Designing a minibinder for a Trichoderma SSCRP protein

The target is an SSCRP protein from Trichoderma: MQLFAVFAAATTLIAGSNALFIPRNIHVADFRLFSDEGCYNGNLGVWTVIDDDFKNGECKGLNDSEPKSLSLTDINKGCTVTAYTDEKCTKGKKDFTKGHCYDNKAGWKAWSMKCDYKD

The starting binder is: GKKGPMRGFLDYKEFERIWAELEELGVEEMPEEEVKERFIAILRNDPDFRDIPEIQDNLEEAFENFLRFLRRFR

Folding the sequences together gives this model.
């Protein structure tokens, strides 16, 4: 009971969300980042995007990561992820589709997302 | 800042599926250590995870990541 109570406290928002509140954090996309080309070596993990992480077309940084390859593993219908080779979303524009690996020798530096249903 | 996409070992679909399995086991009635053991067993045995070295070599960190998913999405 005590450890359950501690775990339940850690997940209390989840139980309350299921019963009383709809979570505001809406999942949009997942993409995997790699420090090497080819979406295999240099695995940097998975980035999970929620609705509140972006506005349509907003240029966003990849923070401390400059991955040389990206793989889009999941994305909501009507959404598009775009990556760029500069920090201002003006160069190297590439729209990602699920199931493909996208290389850039200099490293991807920025991203944007657009979802039709957010307009 | 700290806002922005969450980085981790699991994607959202993987998180949702694991949470559903744990709910069916009655996770709310278990000590945290038992919940962790069941989470780890899922990752070890499931075909989607058992062949991924980054997950298998970091199962405890994956559990911590899973708890962060719970806080973010639940």
């Amino acid at each position: 009971m005590q450890l359950f109570a501690v775990f339940a406290a850690a997940t209390t928002l989840i139980a309350g969300s299921n019963a009383l509140f709809i979570p505001r954090n809406i999942h949009v996309a997942d993409f995997r980042l790699f420090s090497d080309e080819g979406c295999y070596n240099g695995n940097l993990g998975v980035w999970t995007v929620i609705d509140d992480d972006f506005k349509n077309g907003e240029c966003k940084g990849l923070n401390d990561s400059e991955p040389k390859s990206l793989s889009l593993t999941d994305i909501n219908k009507g959404c598009t992820v775009t990556a760029y080779t500069d920090e201002k979303c003006t160069k190297g524009k590439k729209d990602f589709t699920k199931g493909h690996c996208y290389d850039n020798k200099a490293g991807w530096k920025a991203w944007s997302m657009k979802c039709d249903y957010k307009d | 800042g700290k806002k922005g996409p969450m980085r981790g070992f699991l994607d959202y679909k993987e998180f949702e599926r694991i949470w559903a399995e744990l709910e069916e086991l009655g996770v709310e009635e278990m000590p945290e250590e038992e919940v962790k053991e069941r989470f780890i067993a899922i990752l070890r045995n499931d075909p989607d995870f058992r062949d991924i070295p980054e997950i298998q070599d970091n199962l405890e960190e994956a559990f911590e990541n899973f708890l962060r998913f719970l806080r973010r999405f639940r």

All structures and binding outcomes here are computed, not measured.

Q: Binder Leu10 grazes target Val46 and Thr48, while binder Glu28 and Pro31 brush target Phe4. All three sit in loops. Gain, loss or no change from L10H, E28K and P31M?

A: A large predicted loss. No reliable binding pose emerges, so no single substitution can be blamed. The starting binder remains the template, the best design so far.

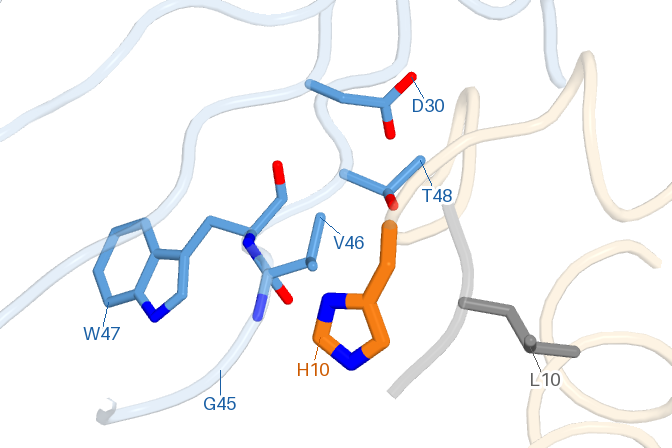
L10H overlaid on the earlier pose, with the old side chain gray, the new one orange, and target residues including Val46 and Thr48 blue. Here and below, any dashes link polar atoms that lie close in one sampled model; some don't hold up in repeat predictions, and the text doesn't count them.

Q: The binder's strand residue Met6 hydrogen-bonds to target Thr48, backbone to backbone, and its terminal Arg74 grazes target Ile14. Does a design with M6V and R74M lose or gain affinity?

A: Neither, by prediction, so the template stays. Val6 loses the strand bond, but the backbones of binder Met74 and Phe73 now bond to target Arg24. These changes may offset each other.

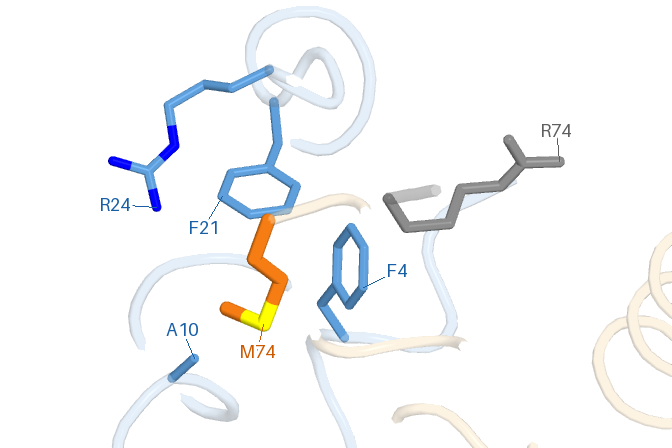
R74M in the new pose, near target Phe21 and Arg24.

Q: In the binder's last helix, Arg72 bonds through its backbone to target Asn25, rests on Ile50 and forms a salt bridge with Asp53. With R72A, plus L10S beside target Val46 and Thr48, does the binder become less sticky?

A: Yes, it is predicted to be far less sticky, with no dependable pose. Alanine lacks arginine's reach and charge, which may matter, though both designs replacing Leu10 fare badly.

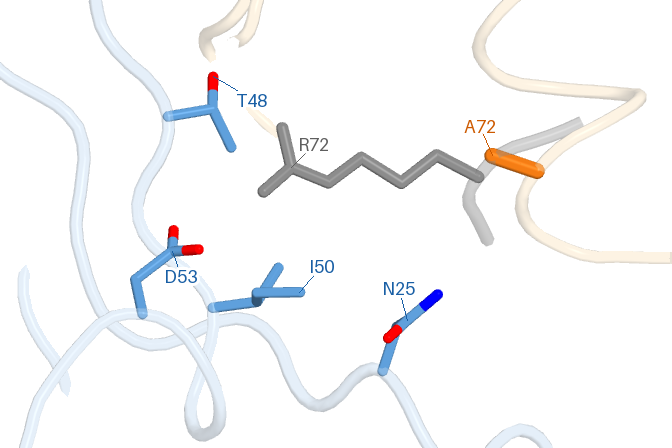
R72A overlaid on the earlier pose, near target Asn25, Ile50 and Asp53.

Q: Binder Glu14, in the first helix, pairs with target Arg32. Binder loop residues Glu54 and Arg74 touch target Asn43 and, lightly, Ile14. Which binds more strongly, the template or a design with E14D, E54I and R74H?

A: The template is predicted to bind more strongly. The variant's placement is uncertain. A shorter aspartate might reach target Arg32 less easily, but its effect is not isolated.

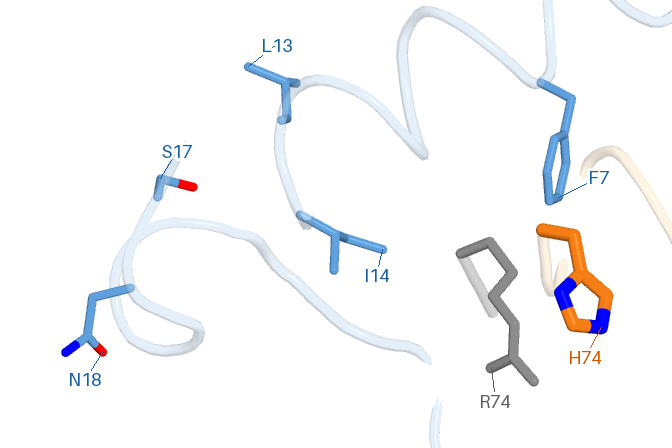
R74H near target Phe7, Ile14 and Ser17.

Q: Glu32, in the binder's second helix, skims target Leu3, Phe4 and Val6, while binder loop residue Ile52 has no lasting contact. Do E32N and I52G make a better, worse or equivalent binder?

A: A better predicted binder, and the new template. Asn32 settles against target Gln2 and hydrogen-bonds to the backbone of target Leu3. An amide can donate a hydrogen bond where a carboxylate cannot, which may help. Gly52 could contribute indirectly.

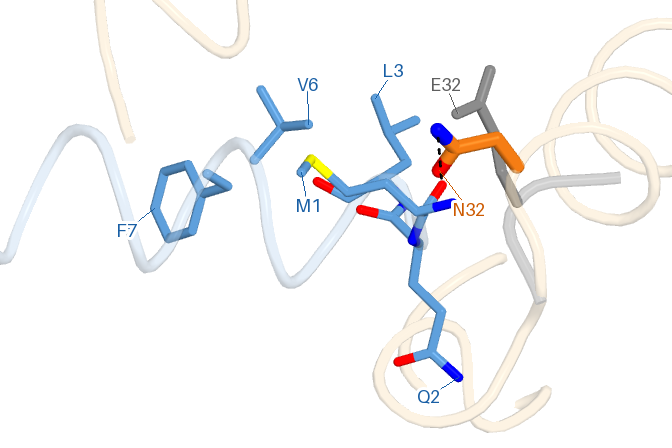
E32N near target Gln2, Leu3 and Val6.

Q: Tyr12, in the binder's first helix, leans on target His27 and bonds through its backbone to target Asp30. Binder Arg74 now rests on target Phe7. Gain, loss or no change from Y12P and R74Y?

A: A large computed loss, without a trustworthy pose. Proline has neither an aromatic ring nor a backbone NH, so it could undo both of Tyr12's interactions. R74Y may also contribute.

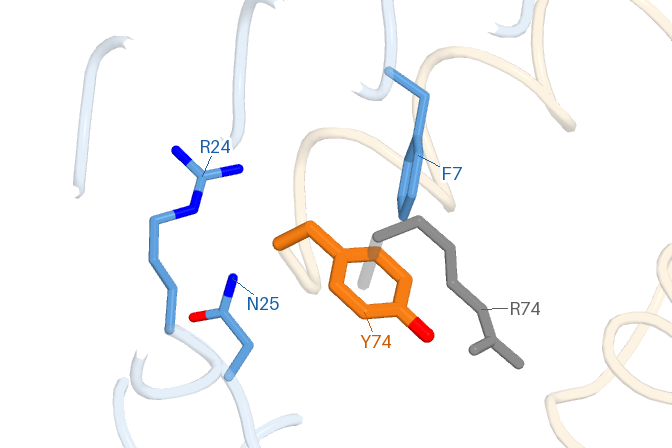
R74Y overlaid on the earlier pose, near target Phe7, Arg24 and Asn25.

Q: Binder Glu28 now lies against target Phe4, and Leu67, in the binder's last helix, against target Leu3. Does affinity rise or fall with E28D and L67W?

A: Predicted affinity falls sharply. The binder shifts, Asp28 only grazes target Gln2, and Trp67 holds no contact. Binder Lys13 also loses its salt bridge to target Asp74. Tryptophan may be too bulky here, though the substitutions are not separated.

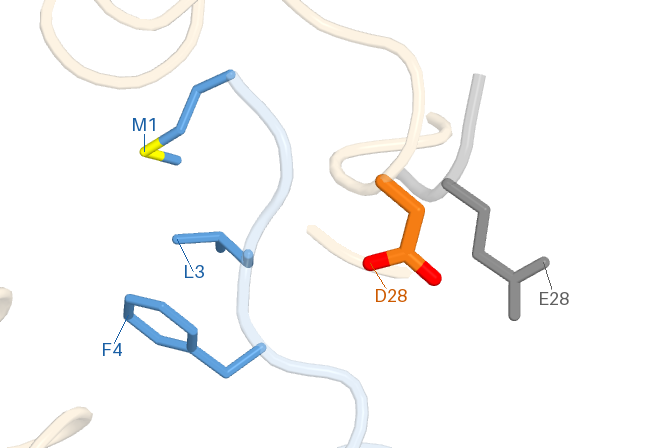
E28D near target Met1, Leu3 and Phe4.

Q: Val35, in the binder's second helix, also touches target Leu3. With V35T, plus E28G beside target Phe4, does the binder become less sticky?

A: Yes, far less sticky in the model. The binder moves, and neither new residue stays in touch with the target. A more flexible loop and a more polar helix residue might unsettle this region.

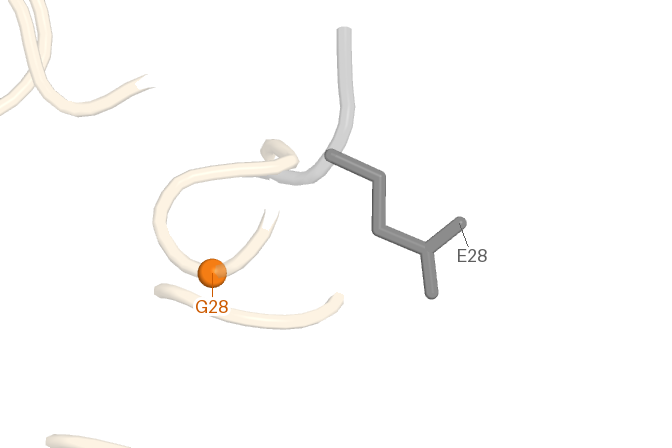
E28G, with the old binder overlaid on the new pose.

Q: Binder loop residue Lys3 has no regular partner. Lys13, in the binder's first helix, pairs with target Asp74 but lies near the target's like-charged Lys98. How does a design with K3H and K13H rank against the template?

A: The template is predicted to be stronger. His3 brushes target Asp52, while His13 still touches target Asp74 but trades the salt bridge for a hydrogen bond. Mostly neutral histidine may be a poorer partner for that acid.

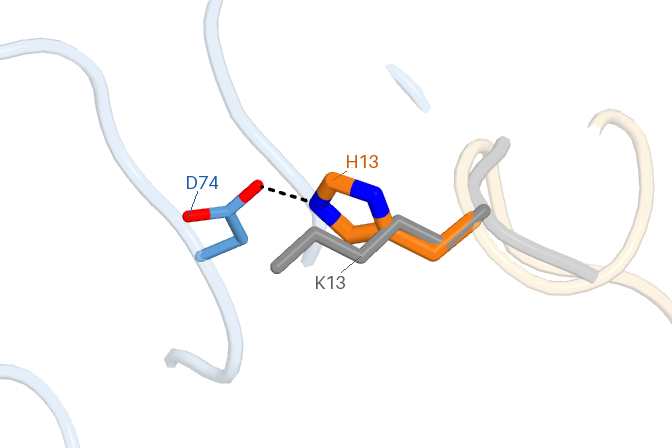
K13H beside target Asp74.

Q: Binder Met6 bonds to the backbone of target Thr48, and binder Tyr12 engages target His27 and Asp30. Are M6A and Y12L better, worse or equivalent?

A: Far worse by prediction, with no convincing pose. Both designs removing Tyr12's ring fare badly, suggesting that it matters, although each carries another substitution.

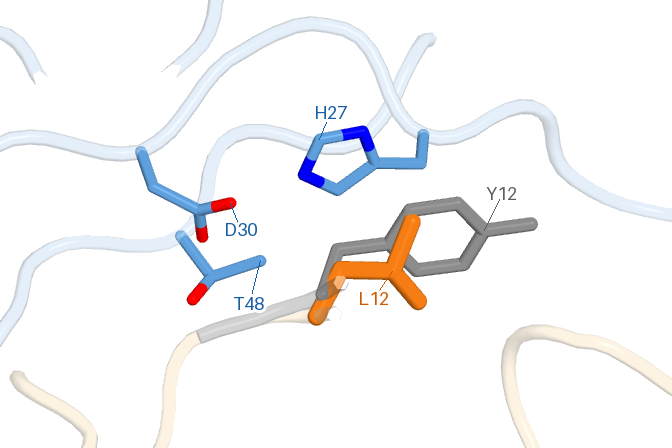
Y12L near target His27, Asp30 and Thr48.

Q: Binder loop residue Val27 skims target Phe4, and Phe69, in the binder's last helix, covers target Thr48. Gain, loss or no change from V27L and F69T?

A: A large predicted loss. Neither new residue holds a contact, the pose changes, and binder Met6 loses its strand bond. Threonine may be too small to replace the ring.

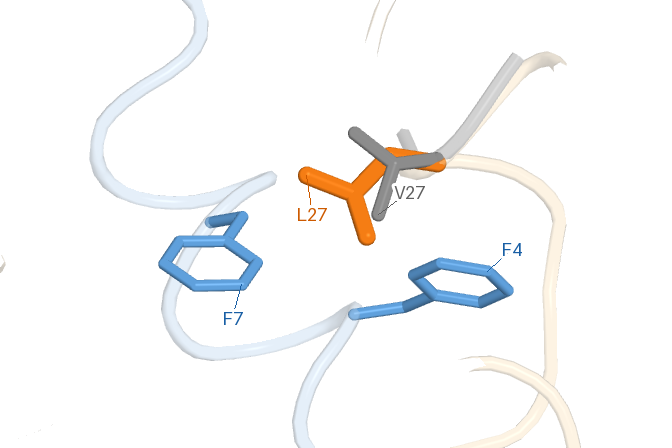
V27L in the new pose, near target Phe4 and Phe7.

Q: Binder Glu54 touches and hydrogen-bonds to target Asn43. Phe73, in the binder's last helix, nestles among target Asn25, His27, Thr48 and Ile50. Do E54D and F73Y lose or gain affinity?

A: They lose a great deal of predicted affinity, leaving the pose uncertain. Tyrosine's extra hydroxyl may fit poorly in that niche.

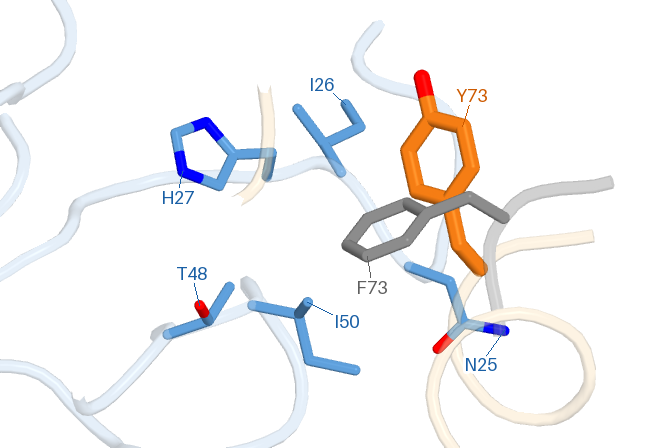
F73Y among target Asn25, His27, Thr48 and Ile50.

Q: Ile40 and Phe49, in the binder's second and third helices, have no lasting target contact. With I40F and F49L, plus E54D beside target Asn43, does the binder become less sticky?

A: No, it is predicted to be stickier and becomes the template. Asp54 keeps the hydrogen bond to target Asn43, while Phe40 and Leu49 stay off the interface, so contacts do not explain the gain. That E54D is tolerated here points to F73Y in the previous loss.

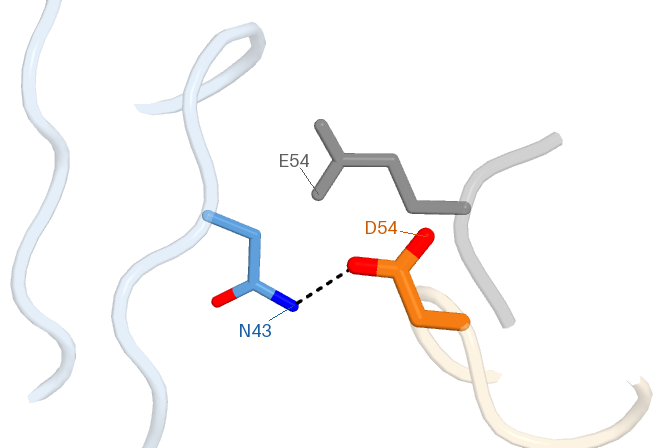
E54D beside target Asn43.

Q: Binder Glu28 now only grazes target Thr11, and Ala62, in the binder's last helix, has no consistent target partner. Which binds more strongly, the template or a design with E28S and A62V?

A: The variant appears stronger in the model and becomes the template. Neither new residue holds a target contact, so the benefit may be indirect, perhaps through the binder's own fold.

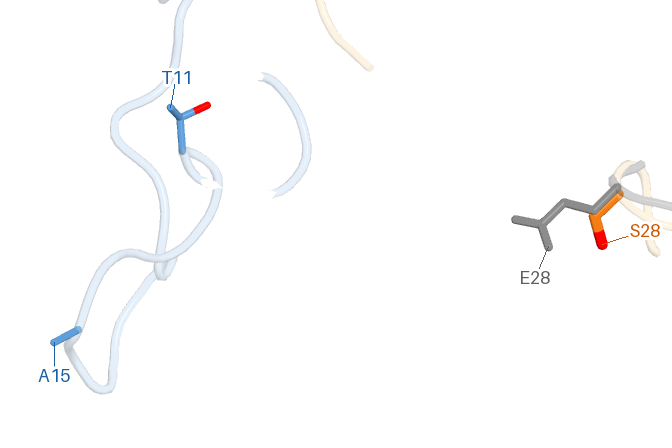
E28S near target Thr11 and Ala15.

Q: Binder loop residue Lys2 sits off the interface, while binder strand residue Gly8 pairs its backbone with target Val46. Are K2N and G8F better, worse or equivalent?

A: Far worse, as computed. Asn2 stays unengaged. Phe8 keeps the backbone bond and presses on target Thr48, but the binder shifts: its Phe69 leaves that threonine, and its Asp11 loses a salt bridge to target Arg32. The new ring may compete for Phe69's space.

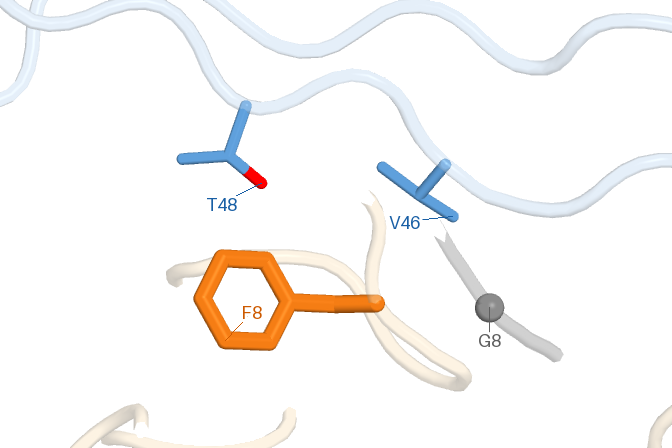
G8F beside target Val46 and Thr48.

Q: In the binder's opening loop, Gly4 brushes target Asp53 and Pro5 sits against target Trp47, Val49 and Trp111. Binder Arg72 rests on target Asn25 and Ile50. Gain, loss or no change from G4Y, P5W and R72V?

A: A large predicted loss. Tyr4 finds no partner, Trp5 only skims the target strand, and Val72 keeps target Asn25 but loses Ile50. Binder Met6's strand bond also disappears, perhaps because the bulky rings keep the strands apart.

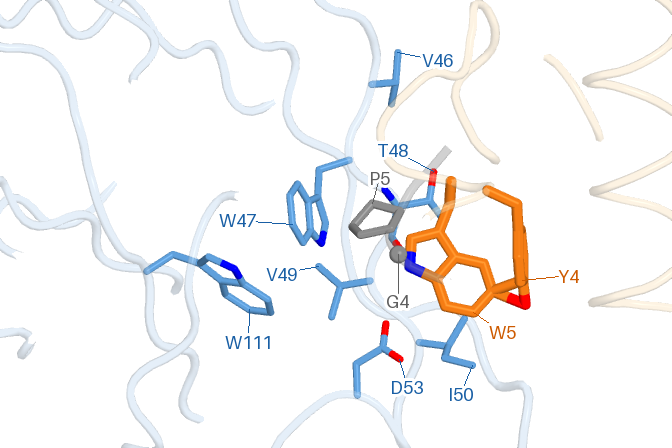
P5W and G4Y near target Trp47, Val49, Asp53 and Trp111.

The best design carries E28S, E32N, I40F, F49L, I52G, E54D and A62V. It has a confidently modelled interface and is predicted to bind far better than the start: GKKGPMRGFLDYKEFERIWAELEELGVSEMPNEEVKERFFAILRNDPDLRDGPDIQDNLEEVFENFLRFLRRFR

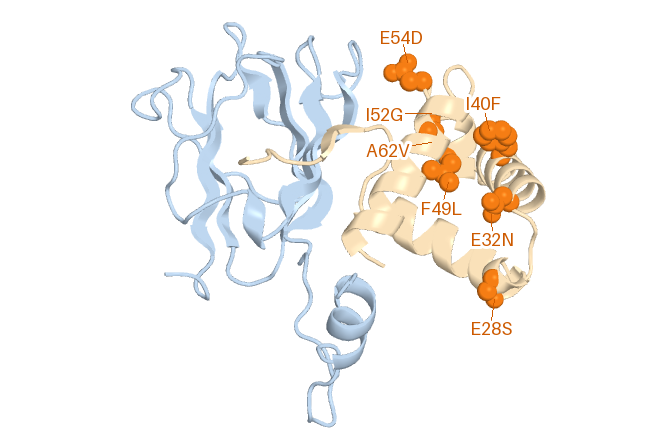
The final complex, with the target pale blue, the binder pale orange and the substituted side chains as orange spheres.

The predictions favor a binder strand whose backbone, at positions 6 and 8, pairs with target Thr48 and Val46. They favor tiny Gly8 in that strand, and compact Pro5 against target Trp47, Val49 and Trp111. The binder's aromatic Tyr12, Phe69 and Phe73 cover the surface around target His27 and Thr48, and its long Arg72 reaches target Ile50. Among polar contacts, they favor the binder's acidic Asp11 and Glu14 facing target Arg32, its Lys13 beside target Asp74, and a hydrogen-bonding side chain at position 54 for target Asn43.

The predictions argue against adding bulk around the binder's strand, altering those aromatic residues or shortening Arg72, though every design combines substitutions, so individual effects are inferred. The predicted gains all come from keeping this central interface and changing residues at its edge or away from it.